# Side-chain changes in a nanobody against a helix-turn-helix regulator

The target is a helix-turn-helix transcriptional regulator from Acetomicrobium.

Target sequence: MAKVGSRFKKIFKEAQQHPAYWMEDLRLQFLEGISAIMESQGITQKELADRMAVSEAYISRVFNDNVEKNFTLNTLVELSKAVNAEVKIIVTPQKSKGV

Starting nanobody, numbered sequentially along the chain: QVQLVESGGGLVQAGGSLRLSCAASRRTSSIRAMAWFRQAPGKEREFVAKIYLLSGITTYGDSVKGRFTISRDNAEYLVYLQMDSLKPEDTAVYYCAAARSVLVGNSPESFDYWGQGTQVTVSS

A model of the two together, with the target as the first chain:
Amino acid sequence: MAKVGSRFKKIFKEAQQHPAYWMEDLRLQFLEGISAIMESQGITQKELADRMAVSEAYISRVFNDNVEKNFTLNTLVELSKAVNAEVKIIVTPQKSKGV
Amino acid sequence: QVQLVESGGGLVQAGGSLRLSCAASRRTSSIRAMAWFRQAPGKEREFVAKIYLLSGITTYGDSVKGRFTISRDNAEYLVYLQMDSLKPEDTAVYYCAAARSVLVGNSPESFDYWGQGTQVTVSS
Repeated sequence: MAKVGSRFKKIFKEAQQHPAYWMEDLRLQFLEGISAIMESQGITQKELADRMAVSEAYISRVFNDNVEKNFTLNTLVELSKAVNAEVKIIVTPQKSKGV
Repeated sequence: QVQLVESGGGLVQAGGSLRLSCAASRRTSSIRAMAWFRQAPGKEREFVAKIYLLSGITTYGDSVKGRFTISRDNAEYLVYLQMDSLKPEDTAVYYCAAARSVLVGNSPESFDYWGQGTQVTVSS
């Protein structure tokens, strides 16, 4: 009783369980928040780079590119400090929908 | 190449409402923010509203705050502009724009893709 549909369903479930998928989602949500704060406070990319004592190229890579593989808690904290923001992390149990 | 297609423009009486929509011609996970701009004859493009696609954070131009609402569809790659309490001053060509970076401001130069525009005319 071999099922082609069962193998296909397993492949989809495995892709969604990959840590890299959810890591990128978290990174982008945080960076969206930082970008929104920069806009509201009139902080430019150049000003952010100056506050962090880094290049504008570094800032561009943090927001857009492969440097996200090394996106650390330290980078998160330094970005938050540069825009005078606080970060709160909430962890919710992964479980089936309750009623 | 991503193409943006606006729809929902038209003629409406002052005090009325209109809903614009913007769809990408193909799916792409690289779009991080979408926005609406408008341009009246003889004027520069004006920022109307922006939405960040993952978080749903929105920002608005001062002239439309409280009257317009930008939102995204449950389906990815669809963005709406609900325009209420329309005034003759809202008459313009409305453009959908998209950015590949979350580091995006409210100026046209921050956006990578643009639609052809849809005309909105508010009669007095």

All structures and effects described here come from computation, not from experiment.

## 1. Leu53Met/Asn106Ser

In the nanobody's CDR2, Leu53 only grazes the target's Glu32, while Asn106 in CDR3 lies against target Glu39 and hydrogen-bonds to it. The mutant ranks better than the starting design and becomes the parent.

Met53 remains peripheral, and Ser106 makes only light contact with Glu39 in this model. The contacts do not explain the gain, and neither mutation can be credited alone.

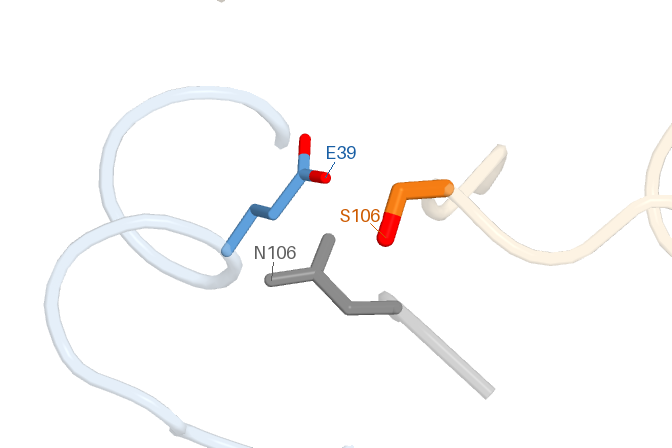
Asn106Ser beside target Glu39, with the old side chain in gray, the new one in orange and target residues in blue. Dashes in these pictures mark polar contacts in a single prediction; a bond that most other predictions lack is treated as absent in the text.

## 2. Leu103Val/Val104Ile

Both positions are in CDR3. Leu103 rests against the target's Met38, Gln45 and Phe63, whereas Val104 just brushes Ser35 and Glu39. Predicted binding is greatly reduced, and the parent stays.

The mutant cannot be placed reliably on the target. Valine is shorter than leucine and branches nearer the backbone, so it may fail to reach the largely nonpolar patch at Met38 and Phe63.

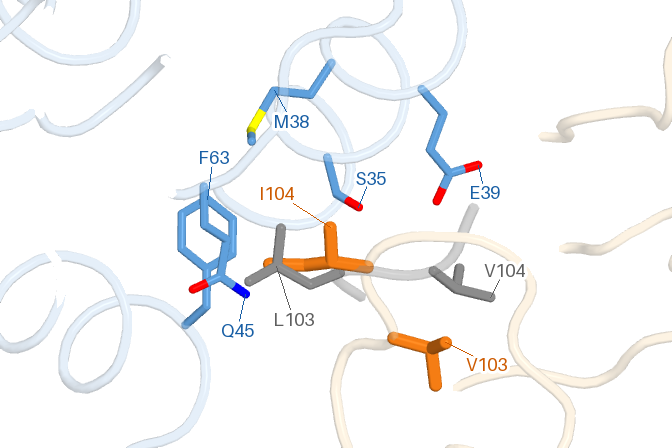
Leu103Val and Val104Ile with target Ser35, Met38, Glu39, Gln45 and Phe63.

## 3. Tyr52Ser/Val102Arg

Tyr52 in CDR2 covers target Glu32, Ser35 and Ala36 and hydrogen-bonds to Ser35. Val102 in CDR3 nestles against Leu31, Glu32 and Phe63, with a backbone hydrogen bond to Ser35. This mutant ranks far worse and is dropped.

No dependable model of the complex emerges. Serine gives up the ring's broad surface, and arginine brings a long, charged side chain to hydrophobic neighbors. Either could be responsible.

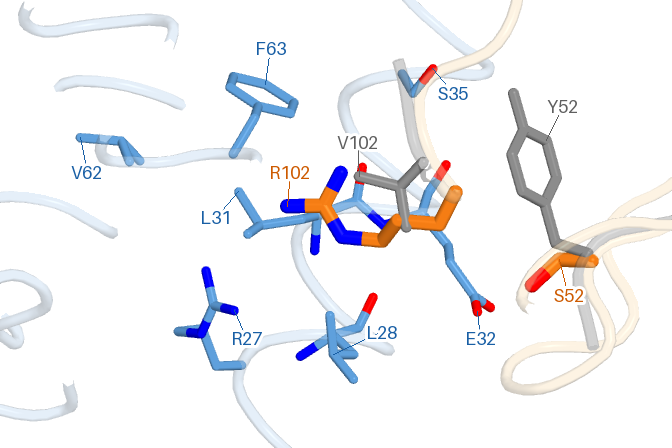
Val102Arg and Tyr52Ser laid onto the parent's pose, near target Leu28, Leu31, Glu32, Ser35 and Phe63.

## 4. Ser55His/Val102Arg/Leu103Tyr

Ser55 in CDR2 sits against target Glu32, hydrogen-bonding through both backbone and side chain. Val102 and Leu103 flank the target's Phe63. The combination is computed to be strongly unfavorable, so the parent is kept.

The binding geometry is again uncertain. Every replacement is bulkier than the original, which suggests crowding, although the individual effects cannot be separated.

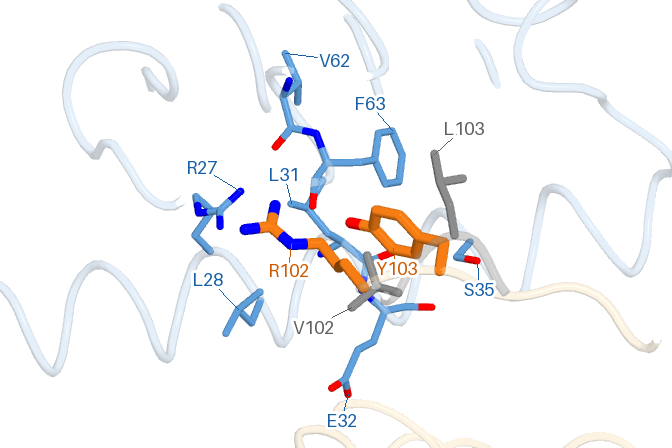
Leu103Tyr and Val102Arg laid onto the parent's pose, near target Leu31, Glu32, Ser35 and Phe63.

## 5. Leu54Val

In the parent, CDR2 residue Leu54 contacts target Leu28, Gln29 and Glu32, and its backbone hydrogen-bonds to Glu32. Predicted binding is improved, and Val54 is carried forward.

Valine keeps the same partners and the backbone bond. The gain belongs to this single mutation, but the contacts do not reveal its cause. A more compact, less flexible side chain may settle more easily against this helical surface.

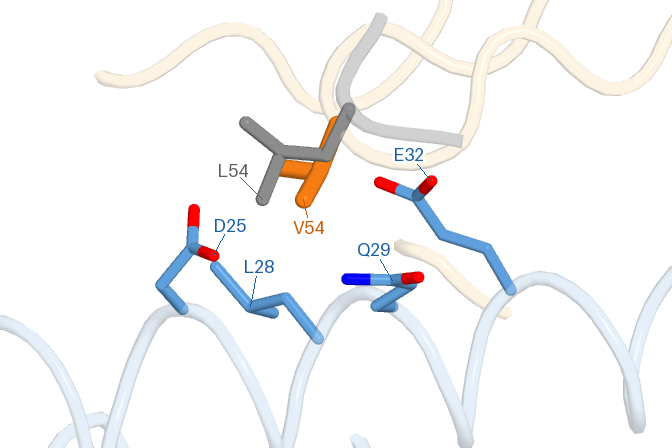
Leu54Val with target Asp25, Leu28, Gln29 and Glu32.

## 6. Tyr52Ser/Leu103Arg

The nanobody's Tyr52 spans target Glu32, Ser35 and Ala36, and its Leu103 meets Met38, Gln45 and Phe63. The mutant is predicted to bind much worse and is set aside.

Its position on the target is unresolved. Removing a ring from CDR2 while adding charge at a hydrophobic contact in CDR3 plausibly weakens both loops' hold at once.

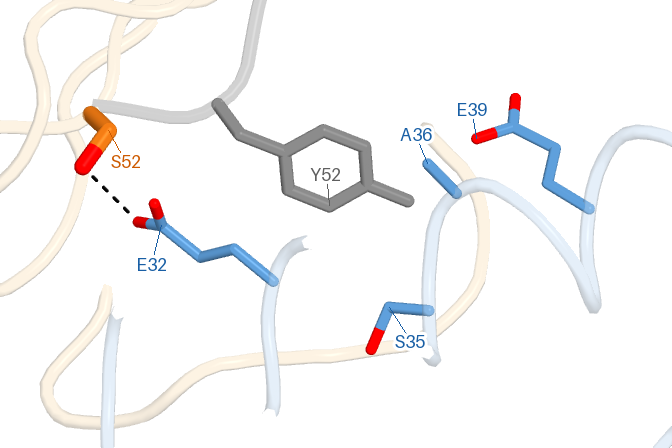
Tyr52Ser with target Glu32, Ser35, Ala36 and Glu39.

## 7. Arg100Gly/Val102Leu

Arg100 in CDR3 has no consistent contact with the target, while Val102 touches target Leu31, Glu32 and Phe63. Predicted binding is essentially unchanged, and the parent remains.

Gly100 also stays clear of the target. Leu102 preserves valine's contacts, including the backbone bond to Ser35, and additionally reaches Leu28. The site appears to accept a larger aliphatic residue, though an added contact need not improve the ranking.

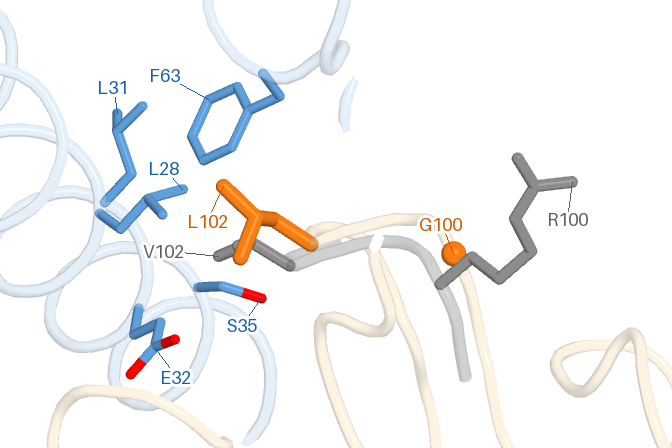
Val102Leu and Arg100Gly with target Leu28, Leu31, Glu32, Ser35 and Phe63.

## 8. Leu103Pro/Ser106Gly

Leu103 occupies the target's Met38, Gln45 and Phe63 patch. In the current parent's model, Ser106 hydrogen-bonds to target Glu39 through backbone and side chain. The mutant ranks worse and is not kept.

Pro103 leaves the patch and only skims Ser35, and Gly106 loses the bonds to Glu39. Elsewhere in the nanobody, Tyr52 and Val102 lose their hydrogen bonds to Ser35, and Tyr52 loses Ala36. Binder Thr59 gains a bond to Glu39 and Val104 settles against Ser35, apparently without compensating. These scattered changes suggest that the interface shifts when CDR3's backbone preferences are altered.

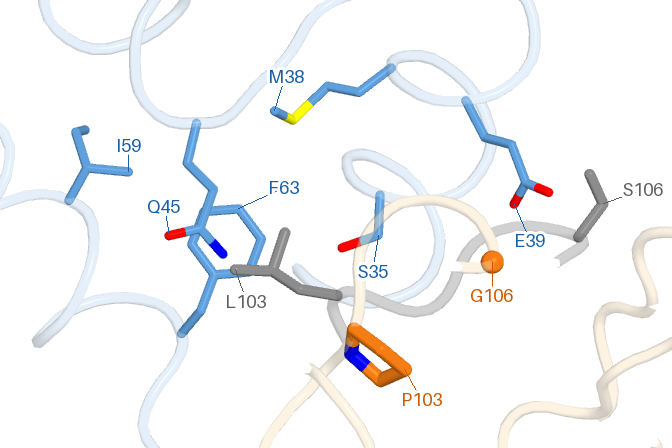
Leu103Pro and Ser106Gly with target Ser35, Met38, Glu39, Gln45 and Phe63.

## 9. Tyr52Ile/Ser55Gly

Both mutations fall in CDR2, where Tyr52 lies across target Glu32, Ser35 and Ala36, and Ser55 touches Gln29 and hydrogen-bonds to Glu32. Predicted binding is sharply reduced, leaving the parent in place.

The calculation finds no convincing arrangement of the two proteins. Isoleucine is hydrophobic but lacks a ring's flat face, and glycine has no hydroxyl to offer Glu32. Either loss may matter.

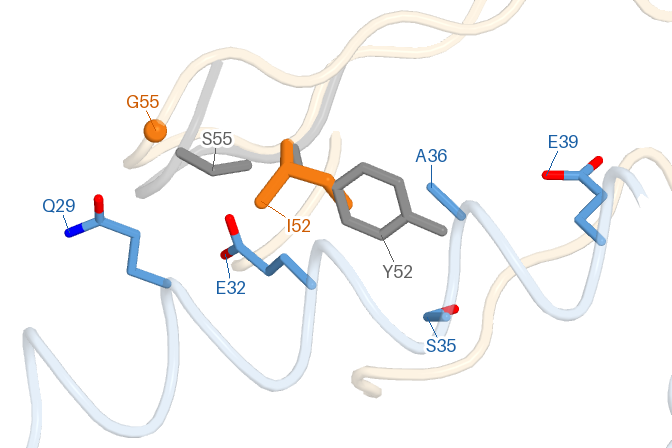
Tyr52Ile and Ser55Gly laid onto the parent's pose, near target Gln29, Glu32, Ser35 and Ala36.

## 10. Tyr52Arg/Ile57Arg

Tyr52 supplies packing and a hydrogen bond at target Ser35, while Ile57, also in CDR2, lightly touches Glu32, Gly33 and Ala36. The pair is computed to be unfavorable and is discarded.

Arg52 keeps contact with Glu32 and the bond to Ser35, and adds a salt bridge to Glu39, but loses Ala36. Arg57 leans on Gly33. An exposed salt bridge may not repay the cost of desolvating and ordering such flexible side chains, even on an acidic surface.

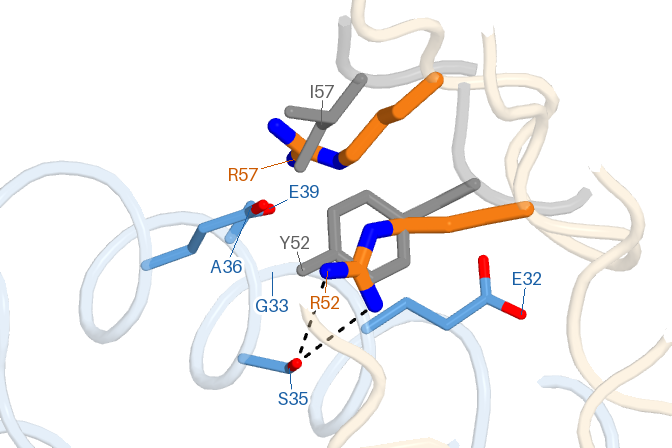
Tyr52Arg and Ile57Arg with target Glu32, Gly33, Ser35, Ala36 and Glu39.

## 11. Leu103Arg/Ser106Asp

In CDR3, Leu103 contacts target Met38, Gln45 and Phe63, and Ser106 hydrogen-bonds to Glu39. This mutant is predicted to bind worse, so the parent stands.

Arg103 still reaches Met38 and Phe63 and hydrogen-bonds to Ser35, but it loses Gln45, and neighboring Val102 loses target Leu31. Asp106 places a negative charge close to Glu39. Repulsion and disturbed packing are both plausible causes.

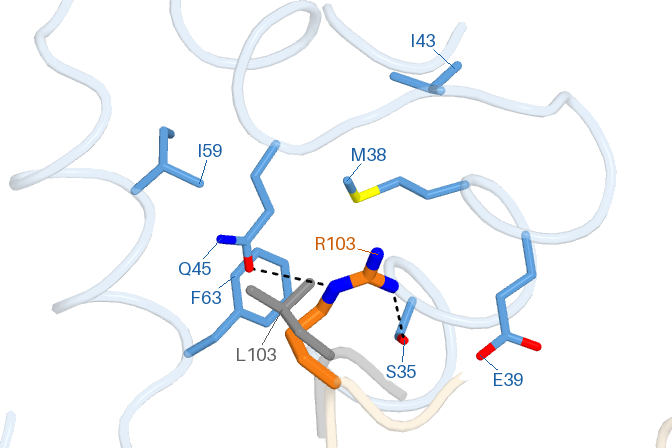
Leu103Arg with target Ser35, Met38, Glu39, Gln45 and Phe63.

## 12. Ser55His/Val102Ser

Ser55 links CDR2 to target Gln29 and Glu32, and Val102 sets CDR3 against Leu31, Glu32 and Phe63. The mutant ranks far below the parent and goes no further.

No trustworthy binding mode is found. Histidine may be too large for the serine's place, while Ser102 offers little nonpolar surface. Together with the arginine mutants, this suggests that position 102 needs hydrophobic character.

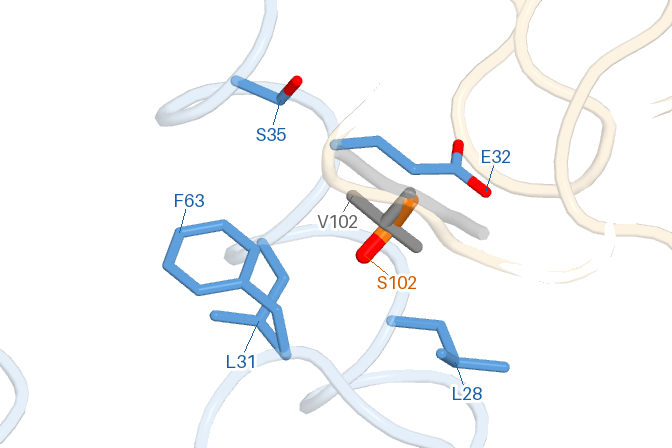
Val102Ser with target Leu28, Leu31, Glu32, Ser35 and Phe63.

## 13. Val102Ile

Here the only change is at Val102, which meets target Leu31, Glu32 and Phe63 and bonds to Ser35 through its backbone. The mutant ranks about level with the parent, which is retained.

Like leucine, isoleucine keeps these interactions and extends to Leu28. This isolated mutation shows that the extra carbon is tolerated, with no clear predicted benefit of its own.

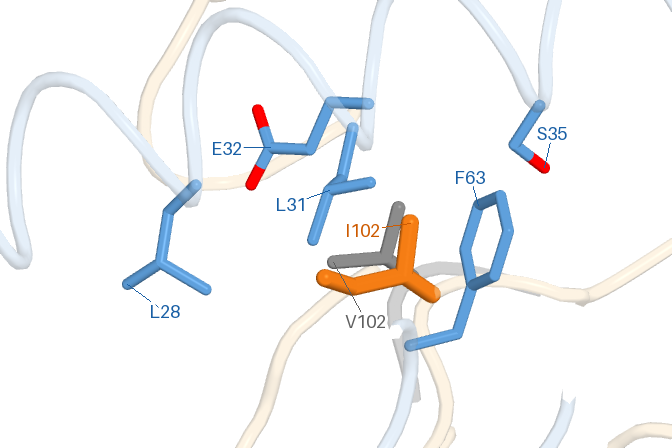
Val102Ile with target Leu28, Leu31, Glu32, Ser35 and Phe63.

## 14. Ile57Lys/Leu103Met

Ile57 lies at the fringe of the interface near target Glu32, Gly33 and Ala36, and Leu103 sits against Met38, Gln45 and Phe63. Predicted binding is reduced, and neither mutation is adopted.

Lys57 only grazes Ala36 and forms no salt bridge. Met103 keeps all of leucine's partners, so the contacts say little about the loss. Methionine's flexibility or the unpaired lysine could contribute.

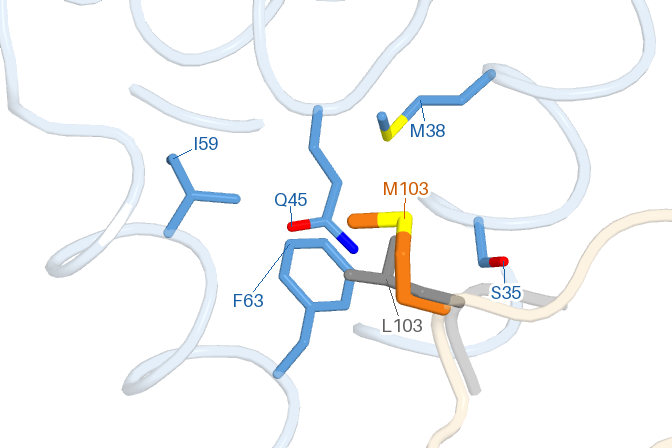
Leu103Met with target Ser35, Met38, Gln45, Ile59 and Phe63.

## 15. Tyr52Phe/Val104Ile

Tyr52 covers target Glu32, Ser35 and Ala36 and hydrogen-bonds to Ser35, while Val104 makes only glancing contact with Ser35 and Glu39. The mutant is predicted to bind better and becomes the new parent.

Phe52 now rests against Glu32 alone, and Ile104 forms a backbone hydrogen bond to Ser35. The tyrosine hydroxyl thus seems dispensable when the ring remains, although the gain cannot be assigned to either mutation. Because Ile104 is accepted here, Leu103Val is the likelier cause of the loss in mutant 2.

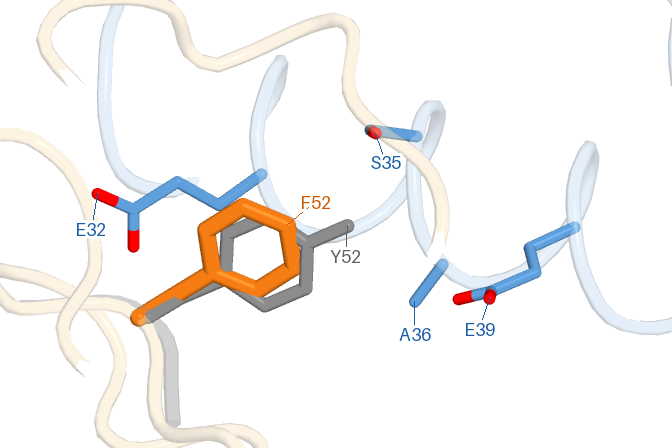
Tyr52Phe with target Glu32, Ser35, Ala36 and Glu39.

## 16. Arg100Leu/Val102Ile/Gly105Thr

All three mutations lie in CDR3. Arg100 has no lasting target contact, and Gly105 brushes target Glu39. Val102 now touches Glu32 and Phe63 and keeps its backbone bond to Ser35. The combination is computed to be favorable and is carried forward.

Ile102 regains Leu31 and adds Leu28, while Leu100 stays off the target and Thr105 remains marginal. Since Val102Ile alone was neutral in an earlier parent, the gain may depend on the new background or on how residues 100 and 105 shape the loop.

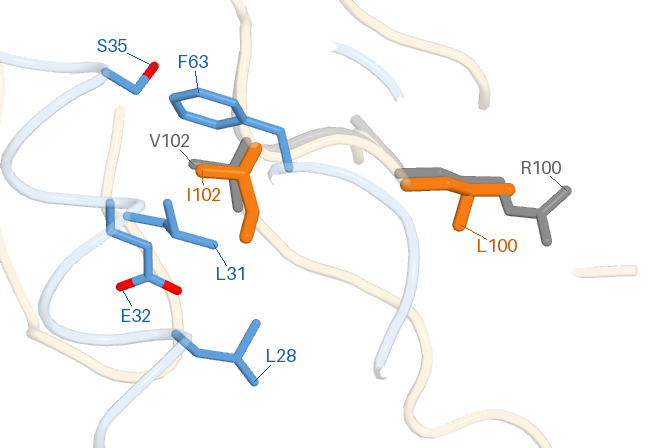
Val102Ile and Arg100Leu with target Leu28, Leu31, Glu32, Ser35 and Phe63.

## The final design and what the target favors

Mutant 16 is the best design overall. It carries Tyr52Phe/Leu53Met/Leu54Val/Arg100Leu/Val102Ile/Val104Ile/Gly105Thr/Asn106Ser, ranks far better than the start and has a confidently predicted interface.

Final sequence: QVQLVESGGGLVQAGGSLRLSCAASRRTSSIRAMAWFRQAPGKEREFVAKIFMVSGITTYGDSVKGRFTISRDNAEYLVYLQMDSLKPEDTAVYYCAAALSILITSSPESFDYWGQGTQVTVSS

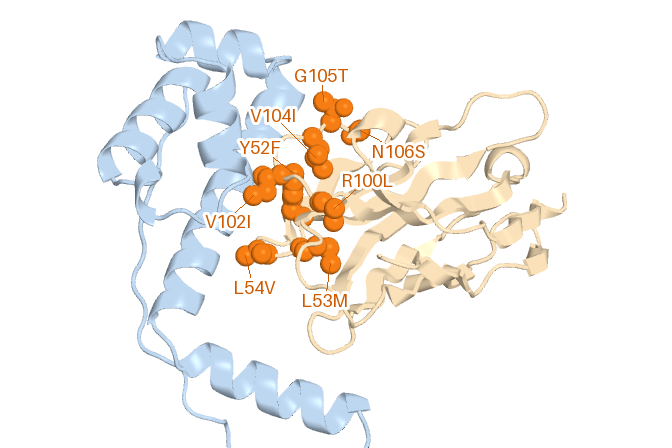
The whole final complex, with the target in pale blue, the nanobody in pale orange and side chains that differ from the start as orange spheres.

In CDR3, the predictions favor aliphatic side chains facing the target's hydrophobic helical surface. Position 102 accepts valine, leucine or isoleucine against Leu31 and Phe63. Position 103 favors leucine against Met38, Gln45 and Phe63; every mutant replacing it ranks worse, though each also carries another mutation. The backbones of 102 and 104 hydrogen-bond to target Ser35, and the small, neutral Ser106 bonds to Glu39.

In CDR2, the predictions favor a cluster around target Glu32: an aromatic ring at 52, a compact valine at 54 and a hydrogen-bonding serine at 55. Unmutated binder residues complete the modelled interface, with Arg32 against target Leu28, Lys50 salt-bridged to Glu39 and framework Glu76 salt-bridged to Lys9.

The predictions disfavor mutants that remove the ring at 52, replace Ser55 or Leu103, put polar or charged residues at 102, or bring an acid close to Glu39. Adding positive charge at 52 or 57 brings no predicted gain in the combinations tried, despite the nearby glutamates. Most of these lessons rest on combined mutations, but together they favor modest changes that preserve hydrophobic packing and the hydrogen bonds to target Glu32, Ser35 and Glu39.